The target is the Hpt domain-containing protein from Hyphomicrobiales.

Target sequence: MSAVSQQHFVSHPEPVTSLVFDEDHFARQTFGDFGLQQEIIALFLAQVDDARKALAAPMTTTAWRFMTHTLKGSAGAVGALRLAELAAGWELAGSPKDADMRLAILQQFESETAAFAAAARLYRN

Starting binder sequence: SDDEDRRRIRRLREWLEAVDLEESVDRVAPKLARFIASIELDHPLRDLLARSLSVAQNSDDEEVKQEILRKLRDLLFRIIDAEEKQERR

Modelled complex:
């Protein structure tokens, strides 16, 4: 039983997910220099870890805007486009209203961070 | 343009070499901020560098501040070196 051709019946919703790691973008930003690439990835992952720690507790509106805006820019710079999209949505939505929402945000963040770290494995020490 | 690019890279390197990390964070951070602003980097990468500087300025621990500034200065040298190598291709 072969599936009917997907071309006729498949609705292609606009992709919600960006690339986990736009490696071509990253190469252009870093001049293809592997040593620089390793340093940039290390720097970005340190910032991701700082954000993860901040999400473990309630945040002020000011701290939330700073963290999400910075994460959006940093993720975009390295080509972590799904993380950038996630941070952009958080910036627009505002800080989580309760612990359940914050936990859901944290779980989503940890999942997407793991995906990025796996995709960028070549550039990790 | 080749000569202009080589002179620009040399000036940037000399400027970065003149940044004295034994100075206080309040003196060093603005110098690095001006350097980051002067680099012809892609806009997204500049944002990452500016974030790193902001983290240093917001730290409560003077030794942590100094270490972050040192690492940032070293990273800026690496960026200059990478740009120079690309030009030679």
């Amino acid at each position: 039983m072969s599936a009917v051709s997907q071309q006729h019946f498949v609705s292609h919703p606009e992709p919600v997910t960006s690339l986990v790691f736009d490696e071509d973008h990253f190469a252009r930003q870093t001049f293809g220099d592997f040593g620089l690439q390793q340093e940039i990835i290390a720097l970005f992952l340190a910032q991701v870890d700082d954000a993860r720690k901040a999400l473990a507790a309630p945040m002020t509106t000011t701290a939330w805007r700073f963290m999400t805006h910075t994460l959006k820019g940093s993720a975009g710079a390295v080509g972590a486009l799904r993380l950038a999209e996630l941070a952009a949505g958080w910036e627009l939505a505002g800080s989580p209203k309760d612990a359940d929402m914050r936990l859901a945000i944290l779980q989503q963040f940890e999942s997407e961070t793991a995906a990025f770290a796996a995709a960028a494995r070549l550039y990790r020490n | 343009s080749d000569d202009e690019d080589r002179r620009r890279i040399r000036r940037l390197r000399e400027w970065l070499e003149a940044v004295d990390l034994e100075e206080s964070v309040d003196r060093v951070a603005p110098k690095l901020a001006r350097f980051i602003a002067s680099i012809e980097l892609d806009h997204p990468l500049r944002d990452l560098l500016a974030r790193s500087l902001s983290v240093a300025q917001n730290s409560d621990d003077e030794e942590v501040k100094q270490e972050i500034l040192r690492k940032l200065r070293d990273l800026l040298f690496r960026i200059i070196d990478a740009e120079e190598k690309q030009e030679r291709r």

The structures here are modelled and the effects on binding are computed from them, so every outcome below is a prediction, not a measurement.

## P44D

The takeaway for P44D is that binding is predicted to improve plainly. Position 44 lies near the start of the binder's helix 3. In the starting design, P44 rests against the target's A77; in the candidate, D44 touches both G76 and A77. The replacement exchanges a nonpolar ring for a short, negatively charged side chain, yet no charged partner appears on the target. The contacts therefore explain little of the gain. D44 is carried forward into the parent.

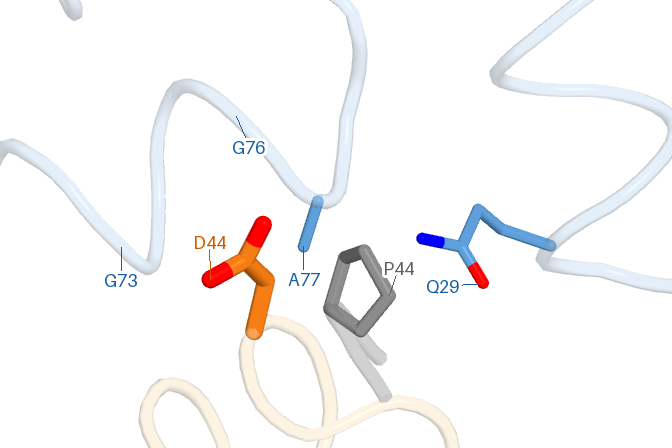
Close-up of P44D, with the old side chain in gray, the new one in orange and the target's Q29, G73, G76 and A77 in blue. Dashes in these pictures mark polar contacts in a single prediction; only those that persist from model to model count as bonds in the text.

## Q86D

Q86D — predicted call: no difference. Q86 sits on the binder's helix 4, where it lies against the target's F31. D86 is shorter and carries a negative charge, but it keeps that same contact. Elsewhere, the binder's L45 picks up contact with the target's Q29. Since F31 is an uncharged aromatic residue, it probably offers the new charge little to gain. The parent keeps Q86.

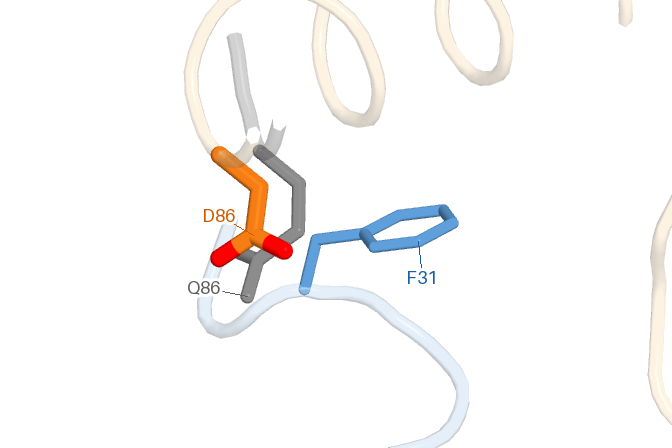
Close-up of Q86D beside the target's F31.

## S52V

The effect of S52V on binding is predicted to be negative. S52 is on the binder's helix 3 and hydrogen-bonds to the target's Q47. V52 instead lies against the target's L43, while the binder's L41 gains contact with F31. Valine's side chain is nonpolar and cannot replace the hydrogen bond, a loss that may outweigh the added nonpolar contacts. The parent keeps S52.

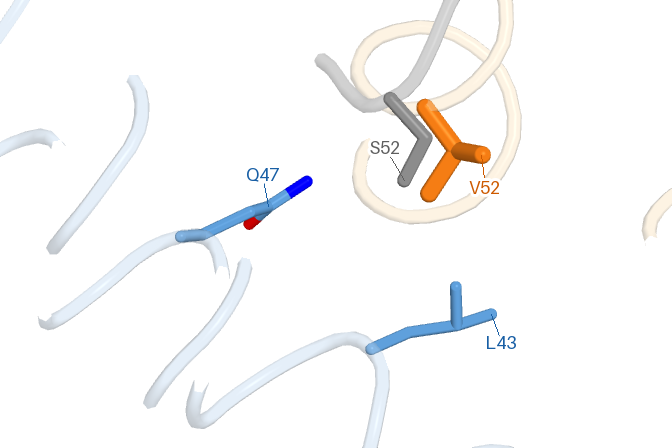
Close-up of S52V with the target's L43 and Q47.

## V55R

Once V55R is made, the binder is predicted to grip the target more tightly than the parent does, by a plain margin. V55, further along the binder's helix 3, comes only marginally near the target's D50. R55 reaches that residue fully, lying against it and forming a salt bridge. The likely reason is charge: a positive side chain now faces a negative one, where valine had nothing to offer an acid. R55 joins D44 in the parent.

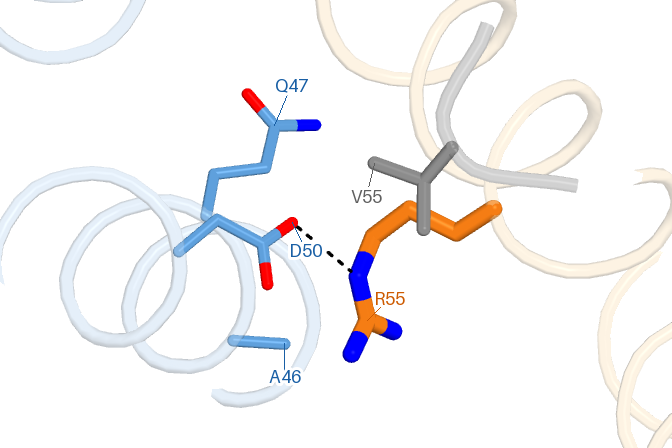
Close-up of V55R with the target's A46, Q47 and D50.

## R78K

Affinity of the binder for the target following R78K, with the parent as reference, is predicted to be maintained. On the binder's helix 4, R78 rests on the target's G35 and L36. K78 gives up both contacts and lies against E39 instead. Both side chains are long and positively charged, and that shared character may be why one set of contacts can stand in for the other. The parent keeps R78.

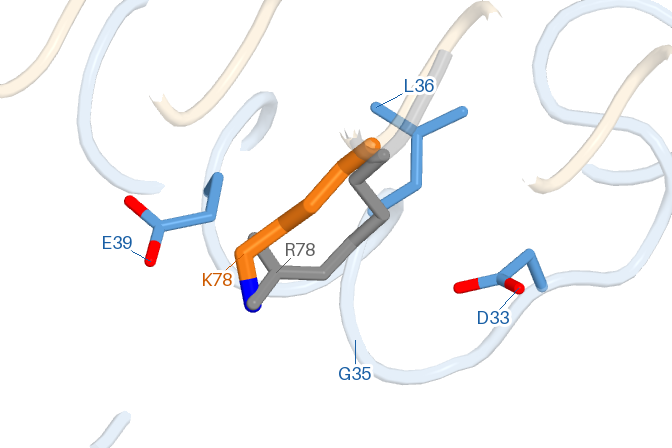
Close-up of R78K with the target's D33, G35, L36 and E39.

## A82L

As a result of A82L, affinity toward the target is predicted to be gained, again by a plain margin. A82 is on the binder's helix 4, touching the target's F31 and D33. L82 keeps both contacts and adds L36. In the same model, the binder's R78 forms a salt bridge with D33. The larger nonpolar side chain probably helps by covering more of F31 and L36, although the new salt bridge may contribute too. L82 enters the parent alongside D44 and R55.

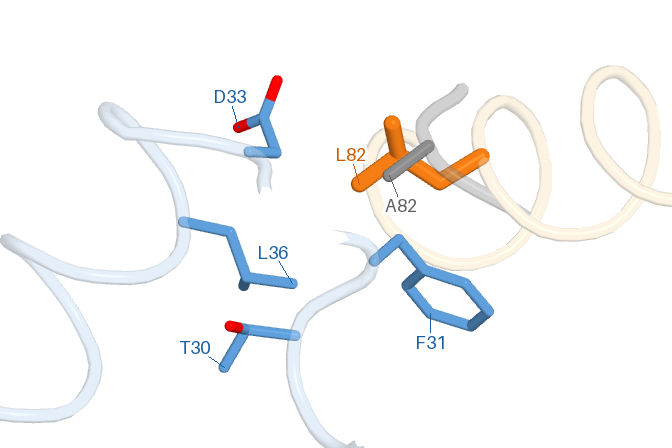
Close-up of A82L with the target's T30, F31, D33 and L36.

## L82Y

The takeaway for L82Y is that binding is predicted to deteriorate greatly. The parent's L82 touches the target's F31, D33 and L36, whereas Y82 retains only F31. The binder's E83 and Q86 also lose their contacts with F31. Two gains accompany this: the binder's K71 forms a salt bridge with E39, and I79 reaches F31. Tyrosine is bulkier than leucine and probably does not fit the same space, despite the aromatic partner nearby. The parent keeps L82.

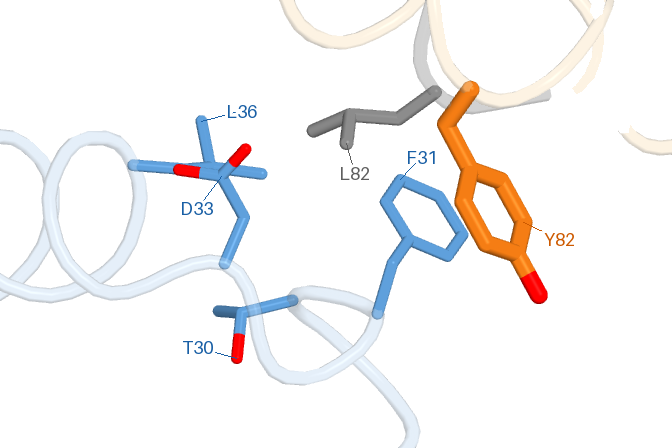
Close-up of L82Y with the target's T30, F31, D33 and L36.

## L82S

L82S — predicted call: worse. At the same helix 4 position, S82 still touches the target's F31 and hydrogen-bonds to D33, but contact with L36 disappears. The binder's R78 loses its salt bridge with D33, while L75 gains contact with I40. Serine is small and polar, so it probably covers the nonpolar part of this surface poorly, and its hydrogen bond does not make up the difference. L82 stays in the parent.

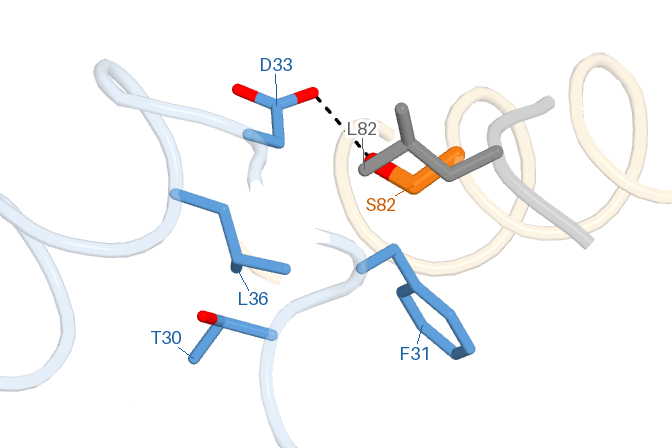
Close-up of L82S with the target's T30, F31, D33 and L36.

## L49K

The effect of L49K on binding is predicted to be strongly negative. L49 is on the binder's helix 3, at the margin of contact with the target's I40 and L43. With K49, the modelling settles on no trustworthy arrangement of the two proteins, so no replacement contacts can be described. A plausible inference is that a positive charge is poorly suited to a place bordered by two nonpolar residues. The parent keeps L49.

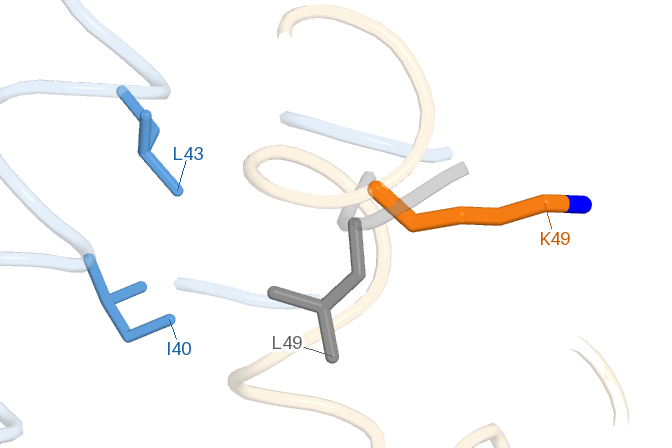
Close-up of L49K, laid onto the earlier design's arrangement, with the target's I40 and L43.

## L45Y

Once L45Y is made, the binder is predicted to grip the target far more loosely than the parent does. L45, on the binder's helix 3, rests on the target's Q29 and I40. Y45 keeps I40 and reaches A77, but loses Q29. The binder's D42 loses its contact with Q29 as well, while R55 gains one with A46. The extra bulk of tyrosine probably disturbs this close-set region more than its new contact repays. L45 remains in the parent.

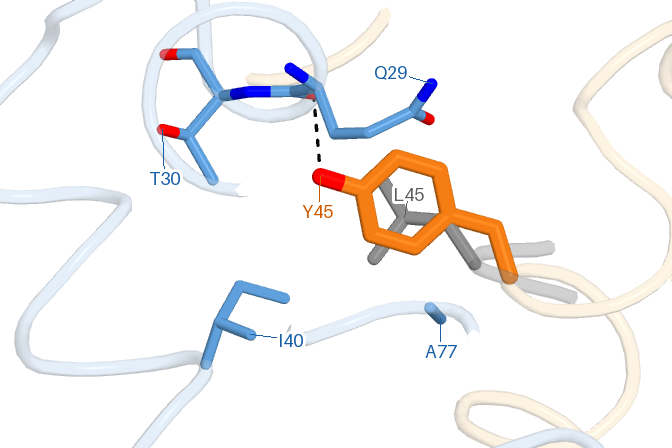
Close-up of L45Y with the target's Q29, T30, I40 and A77.

## L45A

Affinity of the binder for the target following L45A, with the parent as reference, is predicted to decrease greatly. The parent's leucine touches the target's Q29 and I40. For A45 the model gives no dependable placement of the binder, and hence no contacts to compare. Alanine is nonpolar like leucine but much smaller, so it probably leaves too little surface to hold this part of helix 3 in place. L45 is retained.

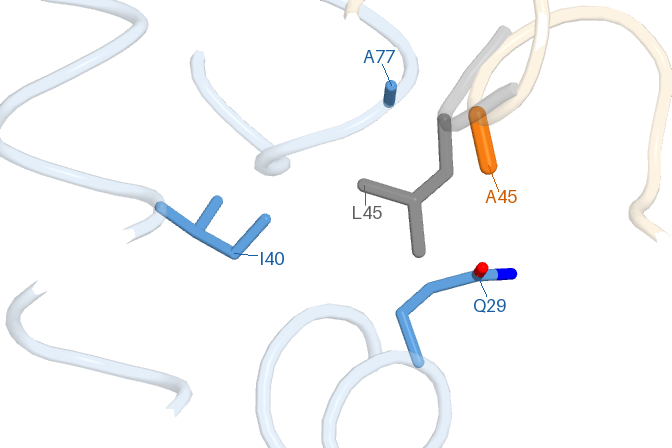
Close-up of L45A with the target's Q29, I40 and A77.

## R55H

As a result of R55H, affinity toward the target is predicted to be lost, to a plain degree. The parent's R55 forms a salt bridge with the target's D50. H55 hydrogen-bonds to D50 and lies against both D50 and Q47. Other contacts move: the binder's L48 trades F44 for V78, R51 gains G73 and N58 gains F66, while L82 and E83 both lose F31. Histidine usually carries less positive charge than arginine, which may leave D50 less well answered. The parent keeps R55.

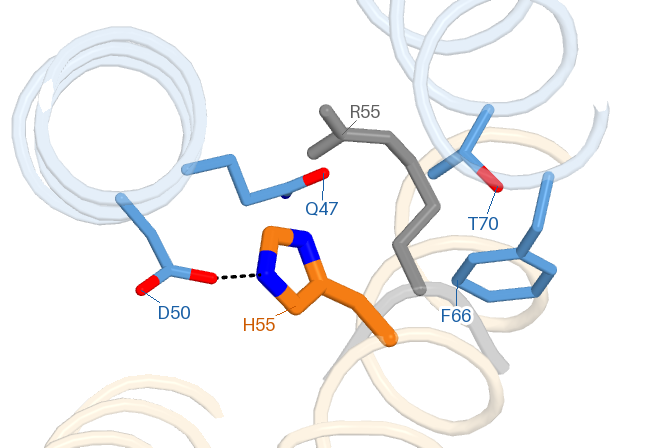
Close-up of R55H, the old binder laid onto the new arrangement, with the target's Q47, D50, F66 and T70.

## D44E

The takeaway for D44E is that binding is predicted to hold steady. The parent's D44, on helix 3, rests on the target's G73 and A77. E44 touches G76 and A77 and hydrogen-bonds to Q29, while the binder's L48 loses contact with F44. The two side chains have the same charge and differ modestly in length, which may be why the exchange comes out even. The parent keeps D44.

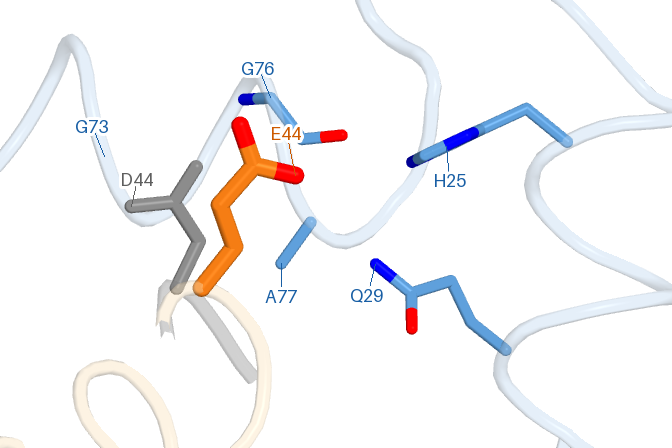
Close-up of D44E with the target's H25, Q29, G73, G76 and A77.

## L48R

L48R — predicted call: far worse. In the parent, L48 lies on the binder's helix 3 against the target's L43, F44 and S74, and its backbone hydrogen-bonds to Q47. With R48, no reliable arrangement of the complex emerges, so the fate of these contacts is unknown. Arginine is long and charged, and probably cannot sit comfortably where leucine meets L43 and F44. The parent keeps L48.

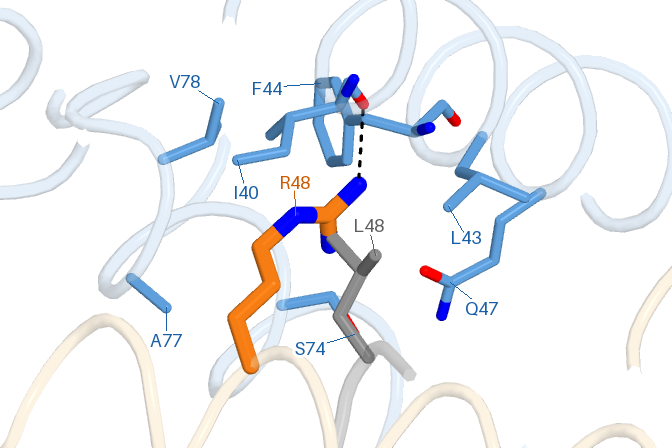
Close-up of L48R with the target's I40, L43, F44, Q47, S74, A77 and V78.

## L82M

The effect of L82M on binding is predicted to be negative. The parent's L82 on helix 4 touches the target's F31, D33 and L36. M82 keeps F31 and D33 but no longer reaches L36. Methionine is also nonpolar, so polarity alone cannot account for the result; the lost contact with L36 suggests that side-chain shape matters here too. L82 remains in the parent.

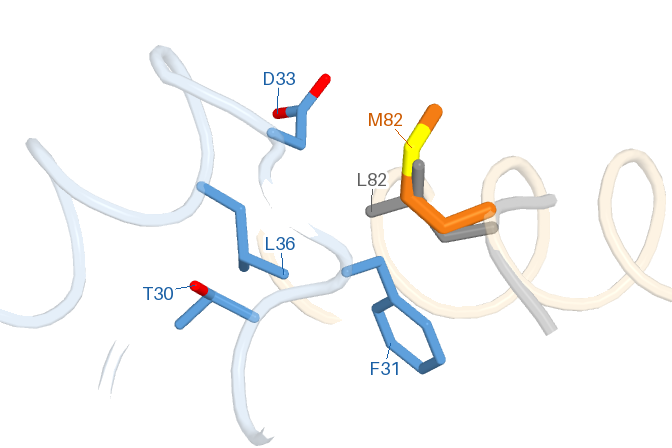
Close-up of L82M with the target's T30, F31, D33 and L36.

## R55F

Once R55F is made, the binder is predicted to grip the target more loosely than the parent does. F55 exchanges the salt bridge with the target's D50 for contacts with Q47 and T70, and the whole binder shifts. D44 gains Q29 as D42 loses it, L48 trades F44 for V78, and I79 loses L36. The side chain of R51 also hydrogen-bonds to the backbone of the target's H69. Phenylalanine has no charge with which to answer D50, probably a real cost. The parent keeps R55.

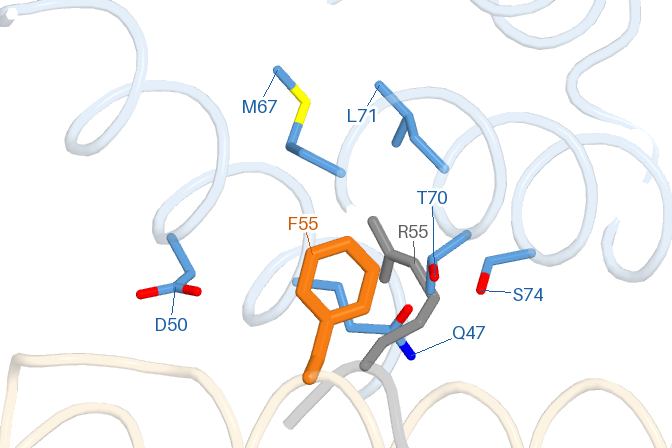
Close-up of R55F, the old binder laid onto the new arrangement, with the target's Q47, D50, M67, T70, L71 and S74.

## F35V

Affinity of the binder for the target following F35V, with the parent as reference, is predicted to increase greatly. Position 35 is on the binder's helix 2, and neither F35 nor V35 has a steady contact with the target. The changes appear on helix 3: L45 trades I40 for A77, L48 trades S74 for Q47, and D44 loses A77. Any benefit must be indirect, perhaps through how the smaller valine packs within the binder, but the contacts do not settle this. V35 is carried forward into the parent.

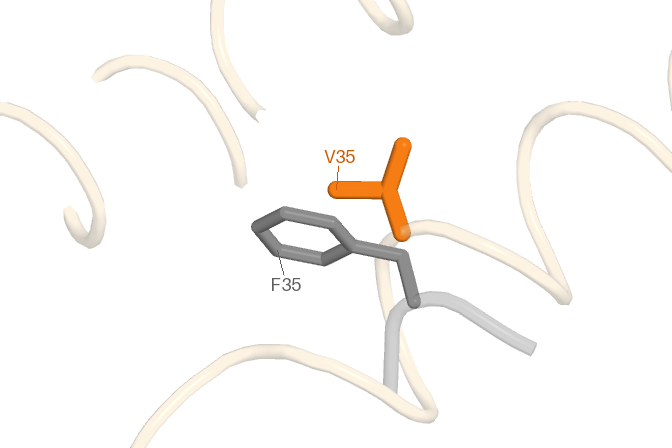
Close-up of F35V, with no target residue close enough to be drawn.

## K71R

As a result of K71R, affinity toward the target is predicted to be neither gained nor lost. K71, on the binder's helix 4, comes only marginally near the target's E39, while R71 forms a salt bridge with it. Both side chains are positively charged, so the favorable charge pairing may already be partly present with lysine. The parent keeps K71.

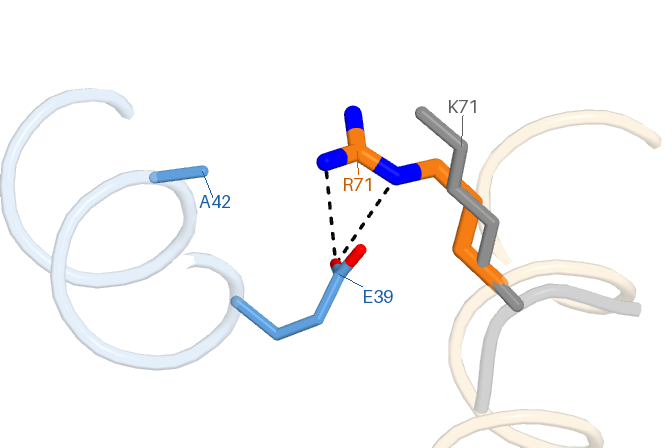
Close-up of K71R with the target's E39 and A42.

## D42G

The takeaway for D42G is that binding is predicted to deteriorate greatly. D42 is in the loop just before the binder's helix 3, with marginal contact to the target's Q29 and A77; G42 keeps only a trace of the contact with Q29. Nearby, D44 trades G73 for Q29 and A77, and L45 gains I40, but L48 loses Q47. Glycine lacks a side chain and is more flexible, which may unsettle the lead-in to helix 3. The parent keeps D42.

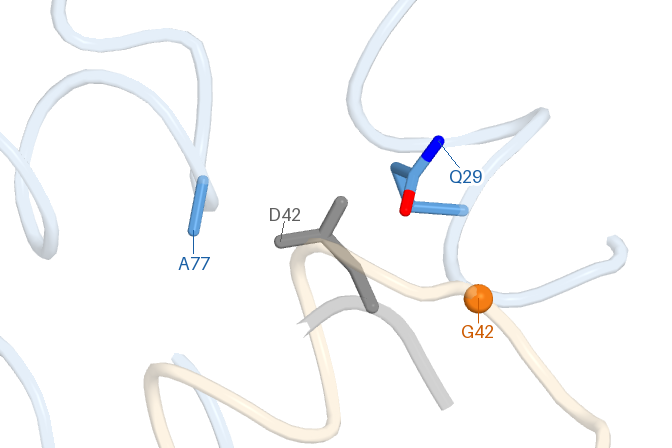
Close-up of D42G with the target's Q29 and A77.

## The final design

The overall best is the parent as it now stands, carrying P44D, V55R, A82L and F35V. It is predicted to bind far better than the starting design, and its modelled interface is confident.

Final binder sequence: SDDEDRRRIRRLREWLEAVDLEESVDRVAPKLARVIASIELDHDLRDLLARSLSRAQNSDDEEVKQEILRKLRDLLFRIIDLEEKQERR

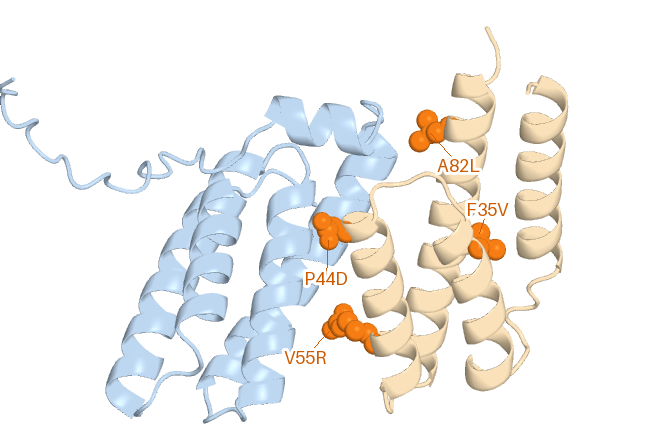
The whole final complex, with the target in pale blue, the binder in pale orange and the side chains that differ from the start shown as orange spheres.

## What this target wants from a binder

The predictions favor a binder that lays two helices on the target, with nonpolar side chains at the center and charges placed opposite the target's acids.

On helix 3, positions 45 and 48 carry much of the interface. Position 45 favors leucine: both the larger tyrosine and the smaller alanine are predicted to be far worse. Position 48 meets L43 and F44 and should stay nonpolar, since arginine there fares very poorly. Lysine at neighboring position 49 is also best avoided.

Position 55 favors arginine, which pairs with the target's D50. Valine, histidine and phenylalanine all rank below it, so neither a nearby hydrogen bond nor extra aromatic contact appears to be an adequate substitute. At position 52, serine is favored over valine.

On helix 4, position 82 favors leucine, the only side chain tried there that touches F31, D33 and L36 together. Alanine, serine, methionine and tyrosine all do less well. Position 78 accepts either arginine or lysine, and position 71 likewise tolerates both.

Other preferences are clearer in outcome than in cause. Position 44 favors an acid over proline, with aspartate and glutamate about equal. The loop before helix 3 should keep D42 rather than glycine. Valine at position 35 is strongly favored over phenylalanine despite having no steady contact with the target, a reminder that residues away from an interface can still matter to it.